# Designing a nanobody against a Pseudoalteromonas DUF3850 protein

The starting design was a 116-residue nanobody (VHH) set against the β-strands and adjoining loops of a DUF3850 domain-containing protein from an unclassified Pseudoalteromonas.

Target sequence, possibly one domain of the protein: MTTHRLKIAPEYFGLVSVGMKTAEVRLNDRNYREHDYLYLCEFKNNEYTGRTVLVQVTHVLSSDEFPSGLKDGYCVLSFDIACVHFKFRG

Starting nanobody: QVQLQESGGGLVQPGGSLRLSCAASGDVRSLLVMGWYRQSPGKQRELVATIVINDPADHVYSVKGRFTISRENAKNAWYLQMNSLKPEDTGVYYCHAYLRGGRESWGQGTQVTVSS

Predicted structure:
């Protein structure tokens, strides 16, 4: 079980943080496994915004399993939201 | 549960340095991501630095080159070294942890004041 830090664009961060987006398509350069955590950090204009969300991988669909739908080396990471941290607006 | 306790804040002159410490107690085996956030007067809490446990690819990040996060596994502690401090760095600094099972924990905060 490993925790992976990943950058995520603001529009996708918003959807993940409210549970509407529950999958990410990524190059599998990290050997993602079920039960791994994804530490998704919102990234805009070459800097982190400070918003983060932690999700847990529930399934990995590799390009080997679905080559007609996935570019070689890519995977679909299905996940459940685990914890959300937002910037606090005072 | 994990409890977090910050220390090391205080008053420092511009150009000076401080080292903040965060000590974790309780179910420390559940720690996944540790970090530091700060809240400046009139602003939202913002990320300063994070360290990911057991991520060989990208385990350490700091927003500013003047700030460095490090971890001491034997003591379940992590540190924020802040160098070349500026008045804009004034604020309350919080340690934060993400835990297994989707839990998180915050420290109470420690005040850092950079002023002559």

Residues are numbered sequentially along each chain, not by an antibody scheme. All structures and binding changes here were predicted by a computational model, and none was observed in an experiment.

In CDR3, Tyr98 lay against the target's Tyr39, Thr52, Leu54 and Cys83 and hydrogen-bonded to Thr52, while the backbone of Gly101 bonded to the target's Tyr37. CDR1 and CDR2 covered the target's Met1, Thr3, Tyr37 and Tyr39. The framework took part too, with the binder's Tyr37 and Trp106 against the target's His85, Leu47 against Gly50, and Tyr61 against Arg5 and Tyr48.

## 1. A57E

For the A57E variant, the predicted strength of binding shrank. The binder's Ala57, in CDR2, had made no lasting contact with the target, and with glutamate there the model could not place the binder reliably. No lost contact explained the result, and the starting design stayed.

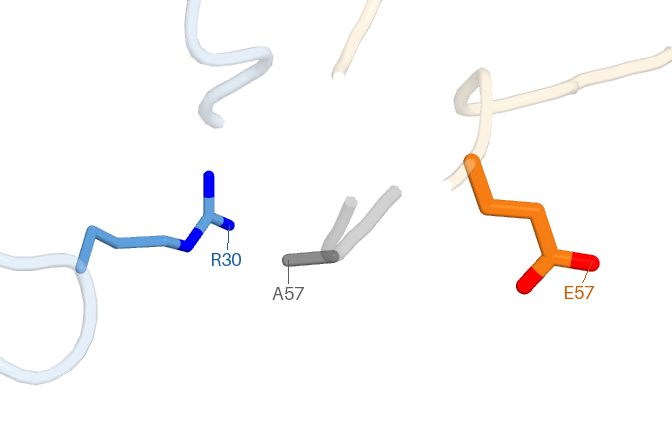
A57E near the target's Arg30, overlaid on the earlier pose, with the old side chain gray, the new one orange and target residues blue. In every panel, a dashed line is a polar contact in that particular model; only those that persist from model to model count as bonds in the text.

## 2. D55W, H59Q and G101F

The predicted effect of D55W, H59Q and G101F on affinity was detrimental. In CDR2, Asp55 had grazed the target's Thr2, Thr3 and His4, and His59 had grazed Arg5. In CDR3, Gly101 had supplied the backbone bond to the target's Tyr37. The variant had no dependable pose. Large aromatic rings may have been hard to fit, but no single swap could be blamed, and all were dropped.

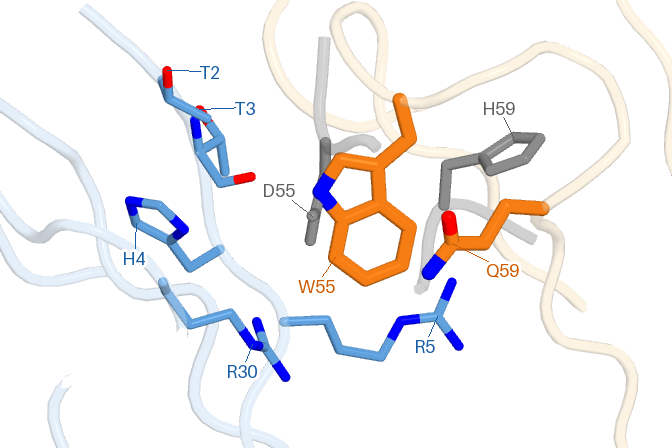
D55W and H59Q overlaid on the earlier pose, with the target's Thr2, Thr3, His4, Arg5 and Arg30.

## 3. G102R

The model suggested that G102R left affinity for the target much higher than before. Gly102 in CDR3 had only brushed the target's Tyr37, Ala82 and Cys83. Arginine formed a salt bridge with Asp80, hydrogen-bonded to the backbone of Ile81 and rested against Ala82. Its long, positively charged side chain suits a strand offering both an acid and an available backbone group, which apparently outweighed the loss of the binder's Gly101 bond. This became the best design so far.

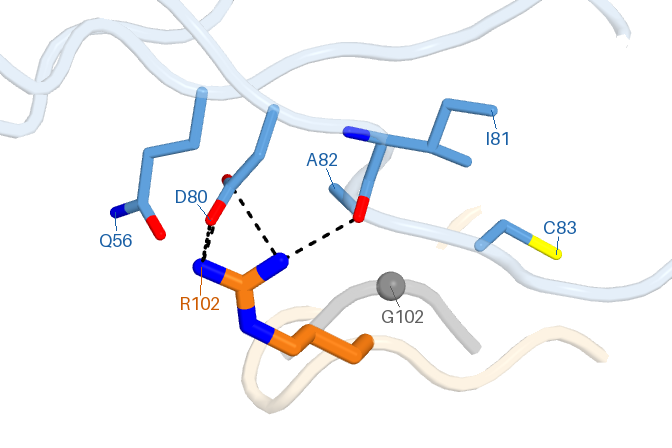
G102R with the target's Gln56, Asp80, Ile81, Ala82 and Cys83.

## 4. R100W

The R100W variant was predicted to bind the target worse than the best design so far. Arg100 in CDR3 had leaned on the target's Met1, and tryptophan did the same. The larger ring found no new partner, but the contacts did not explain the decline. Arginine stayed.

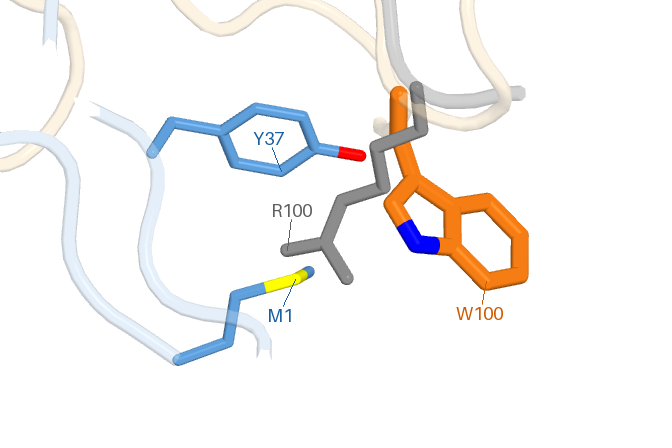
R100W with the target's Met1 and Tyr37.

## 5. L32V, T50R and V52A

With L32V, T50R and V52A, the modelled binder held the target far less firmly. Leu32 in CDR1 had touched the target's Tyr37. In CDR2, Thr50 had both touched and hydrogen-bonded to the target's Tyr39, and Val52 had sat against Thr3. No reliable pose emerged. Shortening the hydrophobic side chains may have left gaps, and arginine may have crowded Tyr39, but these effects could not be separated. None of the swaps was kept.

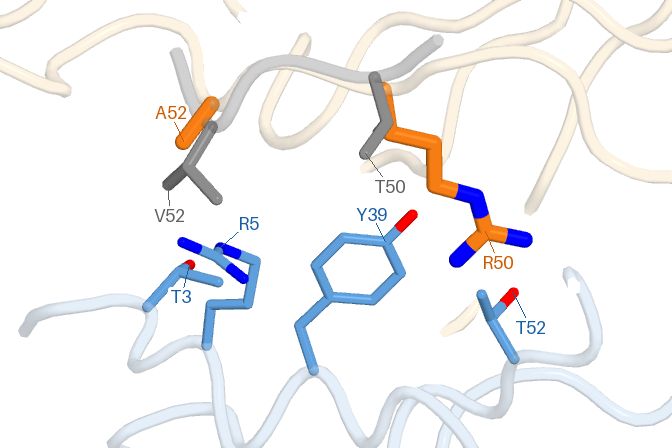
T50R and V52A overlaid on the earlier pose, with the target's Thr3, Arg5, Tyr39 and Thr52.

## 6. D55K

For the D55K variant, the computed strength of binding shrank sharply. The binder's Asp55 had only skimmed the target's Thr2 and Thr3, yet lysine left the pose uncertain. Such light contacts did not account for the loss. Both lysine here and tryptophan in design 2 removed a short, acidic side chain, so its size or charge may have mattered. Asp55 was retained.

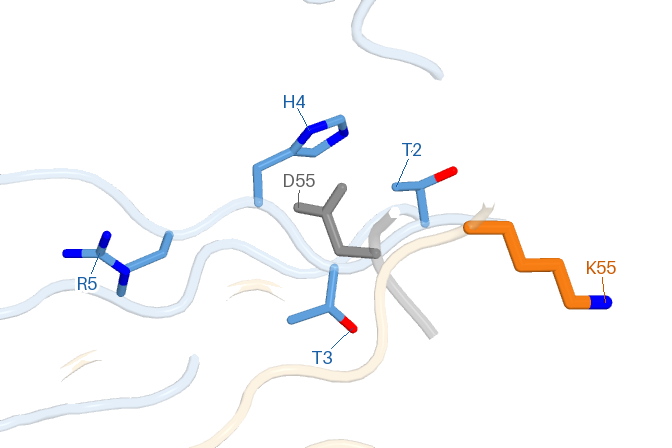
D55K overlaid on the earlier pose, with the target's Thr2, Thr3, His4 and Arg5.

## 7. L99V and E104Q

The expected effect of the CDR3 swaps L99V and E104Q on affinity was beneficial. Position 99 had no persistent target contact as either residue. Glu104 had lain against the target's Cys83 and His85 and hydrogen-bonded to His85. Glutamine stayed against both but bonded to the backbone of Val84 instead. Its amide can donate a hydrogen bond, which a charged glutamate cannot, and that may have helped, though the swap was not tested alone. Both swaps were carried forward.

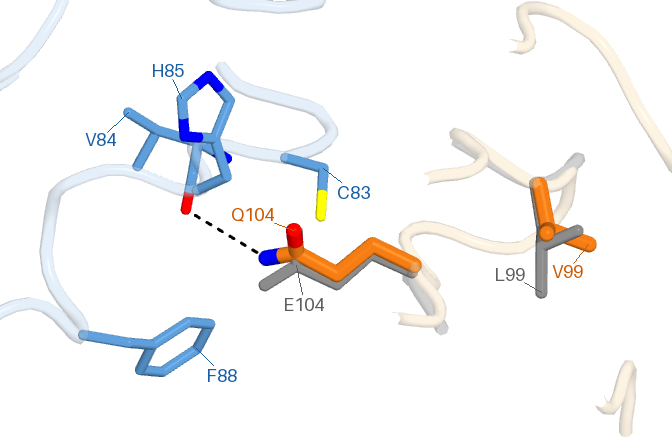
E104Q and L99V with the target's Cys83, Val84, His85 and Phe88.

## 8. A57P and R103L

The model suggested that A57P and R103L left affinity higher than before. Position 57 stayed clear of the target, and position 103 in CDR3 only grazed the target's Cys83 before and after. The differences lay elsewhere: the binder's Tyr98 gained contact with Val84 and a hydrogen bond to the His85 backbone, while the binder's Tyr37 lost its bond to His85 and Gln104 its contact there. The benefit may have come indirectly through loop shape, which proline restricts. The pair joined the best design so far.

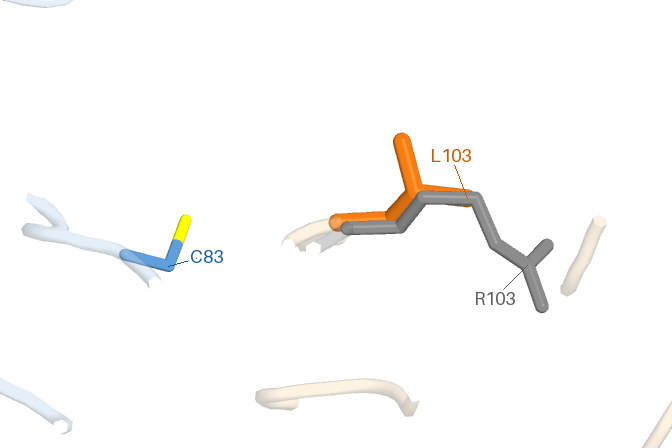
R103L with the target's Cys83.

## 9. V52F, Y98Q and R102N

The variant with V52F, Y98Q and R102N was predicted to bind the target far worse, and the model could not settle on a pose. The binder's Val52 had fitted against the target's Thr3 and Tyr39, Tyr98 had spanned Tyr39, Leu54, Cys83 and Val84, and Arg102 had paired with Asp80. Enlarging the valine, removing the ring and losing the charge were all plausible causes. The swaps were discarded.

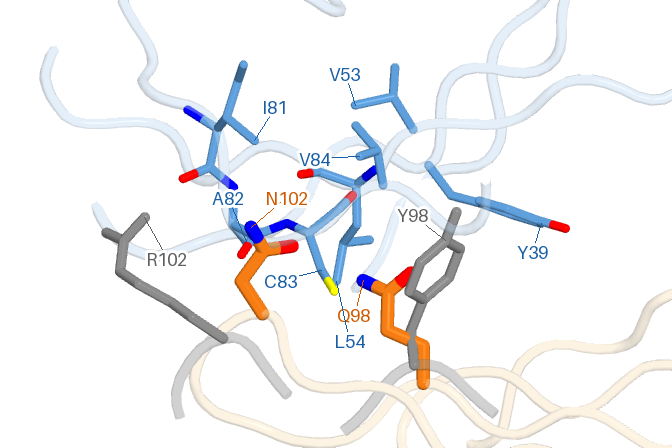
Y98Q and R102N overlaid on the earlier pose, with target residues including Tyr39, Leu54, Ile81, Ala82 and Cys83.

## 10. Q104V

With Q104V, the binder was predicted to hold the target much less firmly. Gln104 had rested on the target's Cys83 and bonded to the Val84 backbone, while the valine variant had no trustworthy pose. Glutamate and glutamine had each made a hydrogen bond from here, so a short, nonpolar side chain probably lacked the reach and chemistry needed. Glutamine stayed.

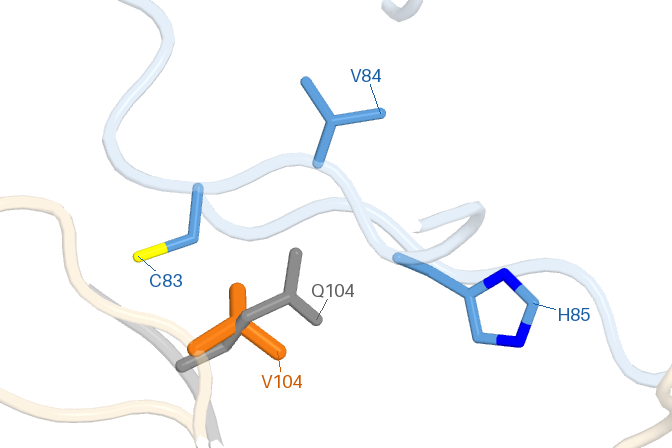
Q104V with the target's Cys83, Val84 and His85.

## 11. V28I

For the V28I variant, the predicted strength of binding persisted at about the same level. Neither valine nor isoleucine at this CDR1 position made lasting contact with the target, so the extra carbon presumably had little to act on. The swap was not adopted.

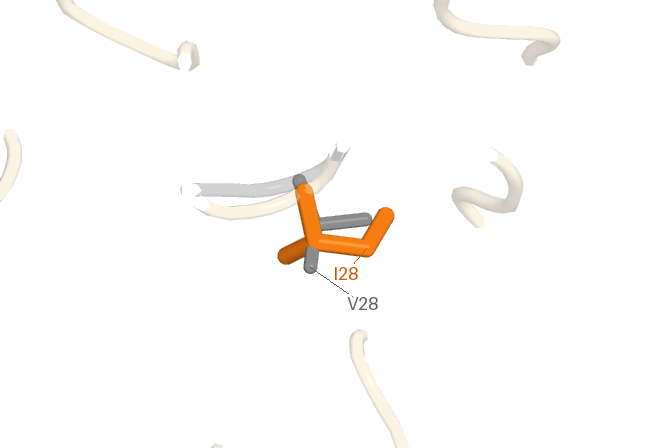
V28I, with no target residue near enough to be drawn.

## 12. V52F and R102N

The computed effect of V52F and R102N on affinity was strongly detrimental. This repeated design 9 with the binder's Tyr98 intact, and the pose was again unresolved, so the pair was damaging even without Y98Q. Asparagine cannot form arginine's salt bridge with the target's Asp80, and phenylalanine may have been too large beside Thr3 and Tyr39. Neither was kept.

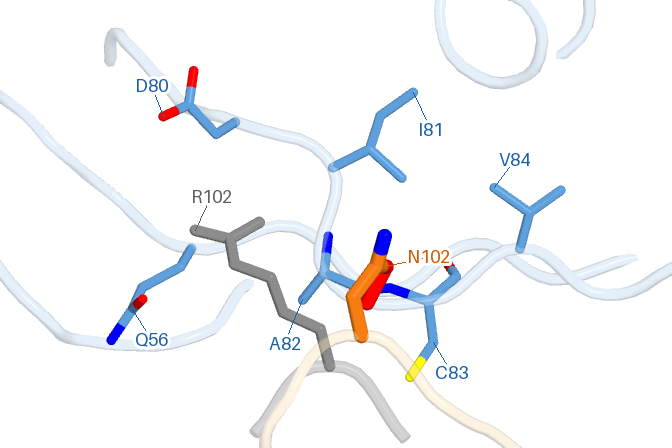
R102N with the target's Gln56 and Asp80 through Val84.

## 13. R29S, M34V and N54S

The model suggested that R29S, M34V and N54S left affinity higher than before. The CDR1 positions 29 and 34 had no stable target contact before or after. In CDR2, Asn54 had none either, but serine nestled against the target's Thr2 and hydrogen-bonded to the Thr3 backbone. The framework's Glu46 also gained contact with the target's Gly50. A small hydroxyl side chain seemed to suit close approach to this strand, although the gain belonged to the swaps as a group. All were carried forward.

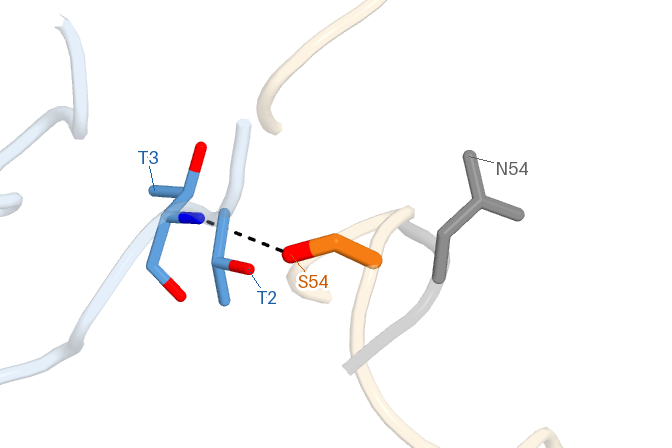
N54S with the target's Thr2 and Thr3.

## 14. V52I and R102S

The variant with V52I and R102S was expected to bind the target worse. Isoleucine kept valine's contacts with the target's Thr3 and Tyr39 and added Arg5. Serine gave up arginine's links to the target's Gln56, Asp80, Ile81 and Ala82, bonding instead to the backbone of the target's Leu54. The binder's Gly101 bond returned, but Ser54 lost Thr2 and Tyr98 traded Cys83 for Val53. The missing salt bridge was the likeliest cost, though it was not isolated. Both swaps were dropped.

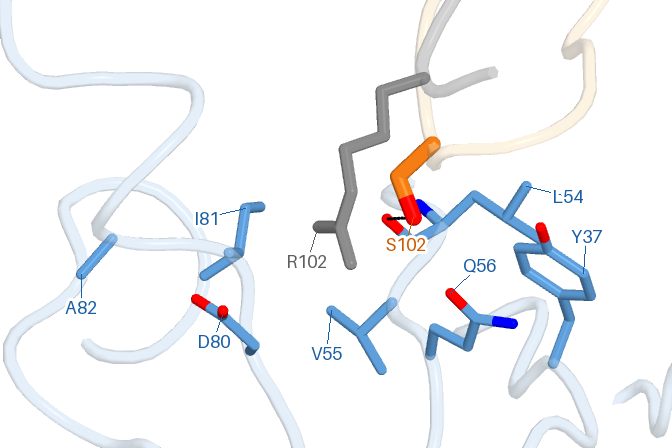
R102S with target residues including Tyr37, Leu54, Gln56, Asp80, Ile81 and Ala82.

## 15. Y98H

With Y98H, the modelled binder held the target far less firmly. Histidine still touched the target's Leu54 and Cys83, but lost Tyr39, Val84 and tyrosine's hydrogen bonds to Thr52 and His85. The framework's bonds to the target's Thr52 and Gly50 also went, although the binder's Tyr61 picked up Cys41. The smaller ring, with no hydroxyl, apparently could not bridge the site. Tyr98 stayed.

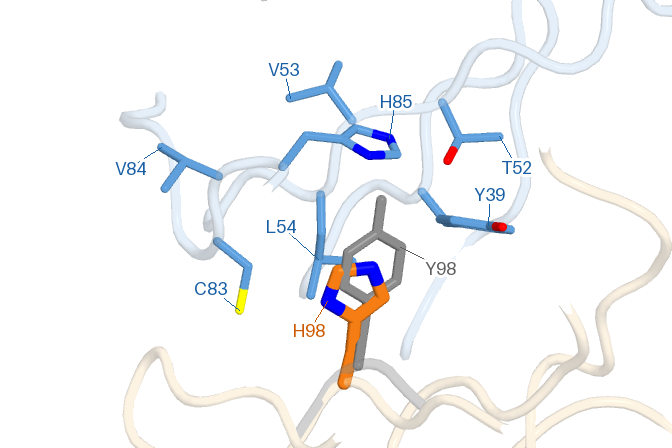
Y98H with the target's Tyr39, Thr52, Val53, Leu54, Cys83, Val84 and His85.

## 16. S54N and R102G

For the variant with S54N and R102G, which restored the starting residues at both positions, the predicted strength of binding shrank greatly. Asn54 only brushed the target's Met1, losing serine's hold on Thr2 and Thr3. Gly102 lost the Asp80 salt bridge and the neighbouring hydrogen bonds. The binder's Gly101 bond came back, but Tyr98 let go of the target's Val84 and His85. This agreed with design 3 on the value of arginine, while leaving serine's share uncertain. Neither reversal was kept.

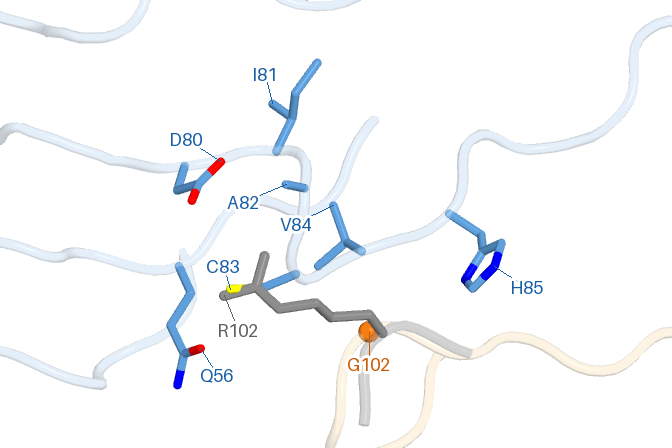
R102G with the target's Gln56 and Asp80 through His85.

## 17. S54L and Y98L

The predicted effect of S54L and Y98L on affinity was strongly detrimental, and the binder could not be placed with any certainty. Leucine side chains cannot hydrogen-bond as Ser54 had to the target's Thr3, or as Tyr98 had to Thr52. Design 15 suggested that losing the tyrosine could have been enough, so the cost of S54L remained unknown. Both swaps were discarded.

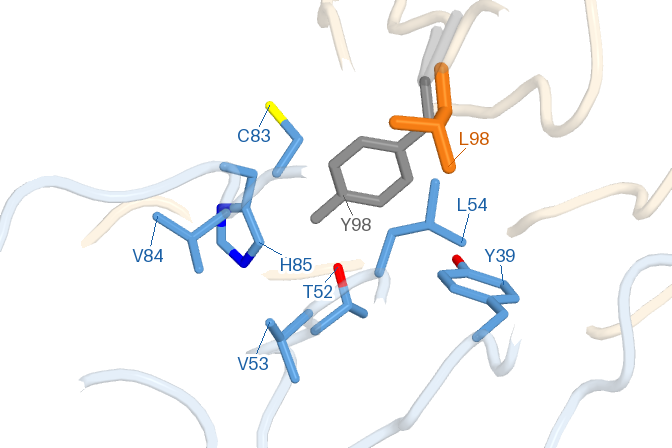
Y98L overlaid on the earlier pose, with target residues including Tyr39, Thr52, Leu54, Cys83 and His85.

## The final design and what the target wants

Design 13 was the best overall, carrying R29S, M34V, N54S, A57P, L99V, G102R, R103L and E104Q. It was predicted to bind far better than the starting design, with a confidently modelled interface.

Final nanobody: QVQLQESGGGLVQPGGSLRLSCAASGDVSSLLVVGWYRQSPGKQRELVATIVISDPPDHVYSVKGRFTISRENAKNAWYLQMNSLKPEDTGVYYCHAYVRGRLQSWGQGTQVTVSS

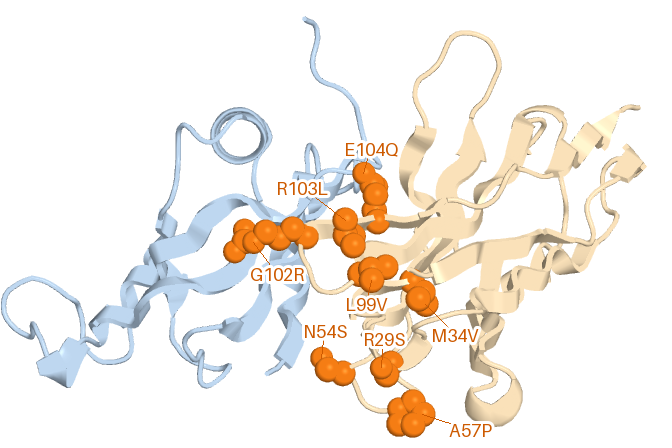
The final complex, with the target pale blue, the binder pale orange and side chains that differ from the start as orange spheres.

The predictions favored a binder anchored by CDR3. Position 98 called for tyrosine, with its ring among the target's Tyr39, Leu54, Cys83 and Val84 and hydrogen bonds to Thr52 and His85. Position 102 called for arginine, long and charged enough to engage the target's Asp80 and the Ile81 backbone. Position 104 suited a long polar side chain, with glutamine bonding to the target's Val84 backbone.

Evidence for the supporting positions was weaker, since they changed only in groups. It favored serine at 54 beside the target's Thr2 and Thr3, and keeping Leu32, Thr50 and Val52 against the target's Tyr37, Tyr39 and Thr3. The framework's Tyr37, Glu46, Leu47, Tyr61 and Trp106 completed the interface but were never varied.

The predictions argued against smaller residues at binder positions 98 and 102, valine at 104, lysine at 55, glutamate at 57 and tryptophan at 100. The results at 55 and 57 also suggested that a position with little or no target contact is not necessarily free to change.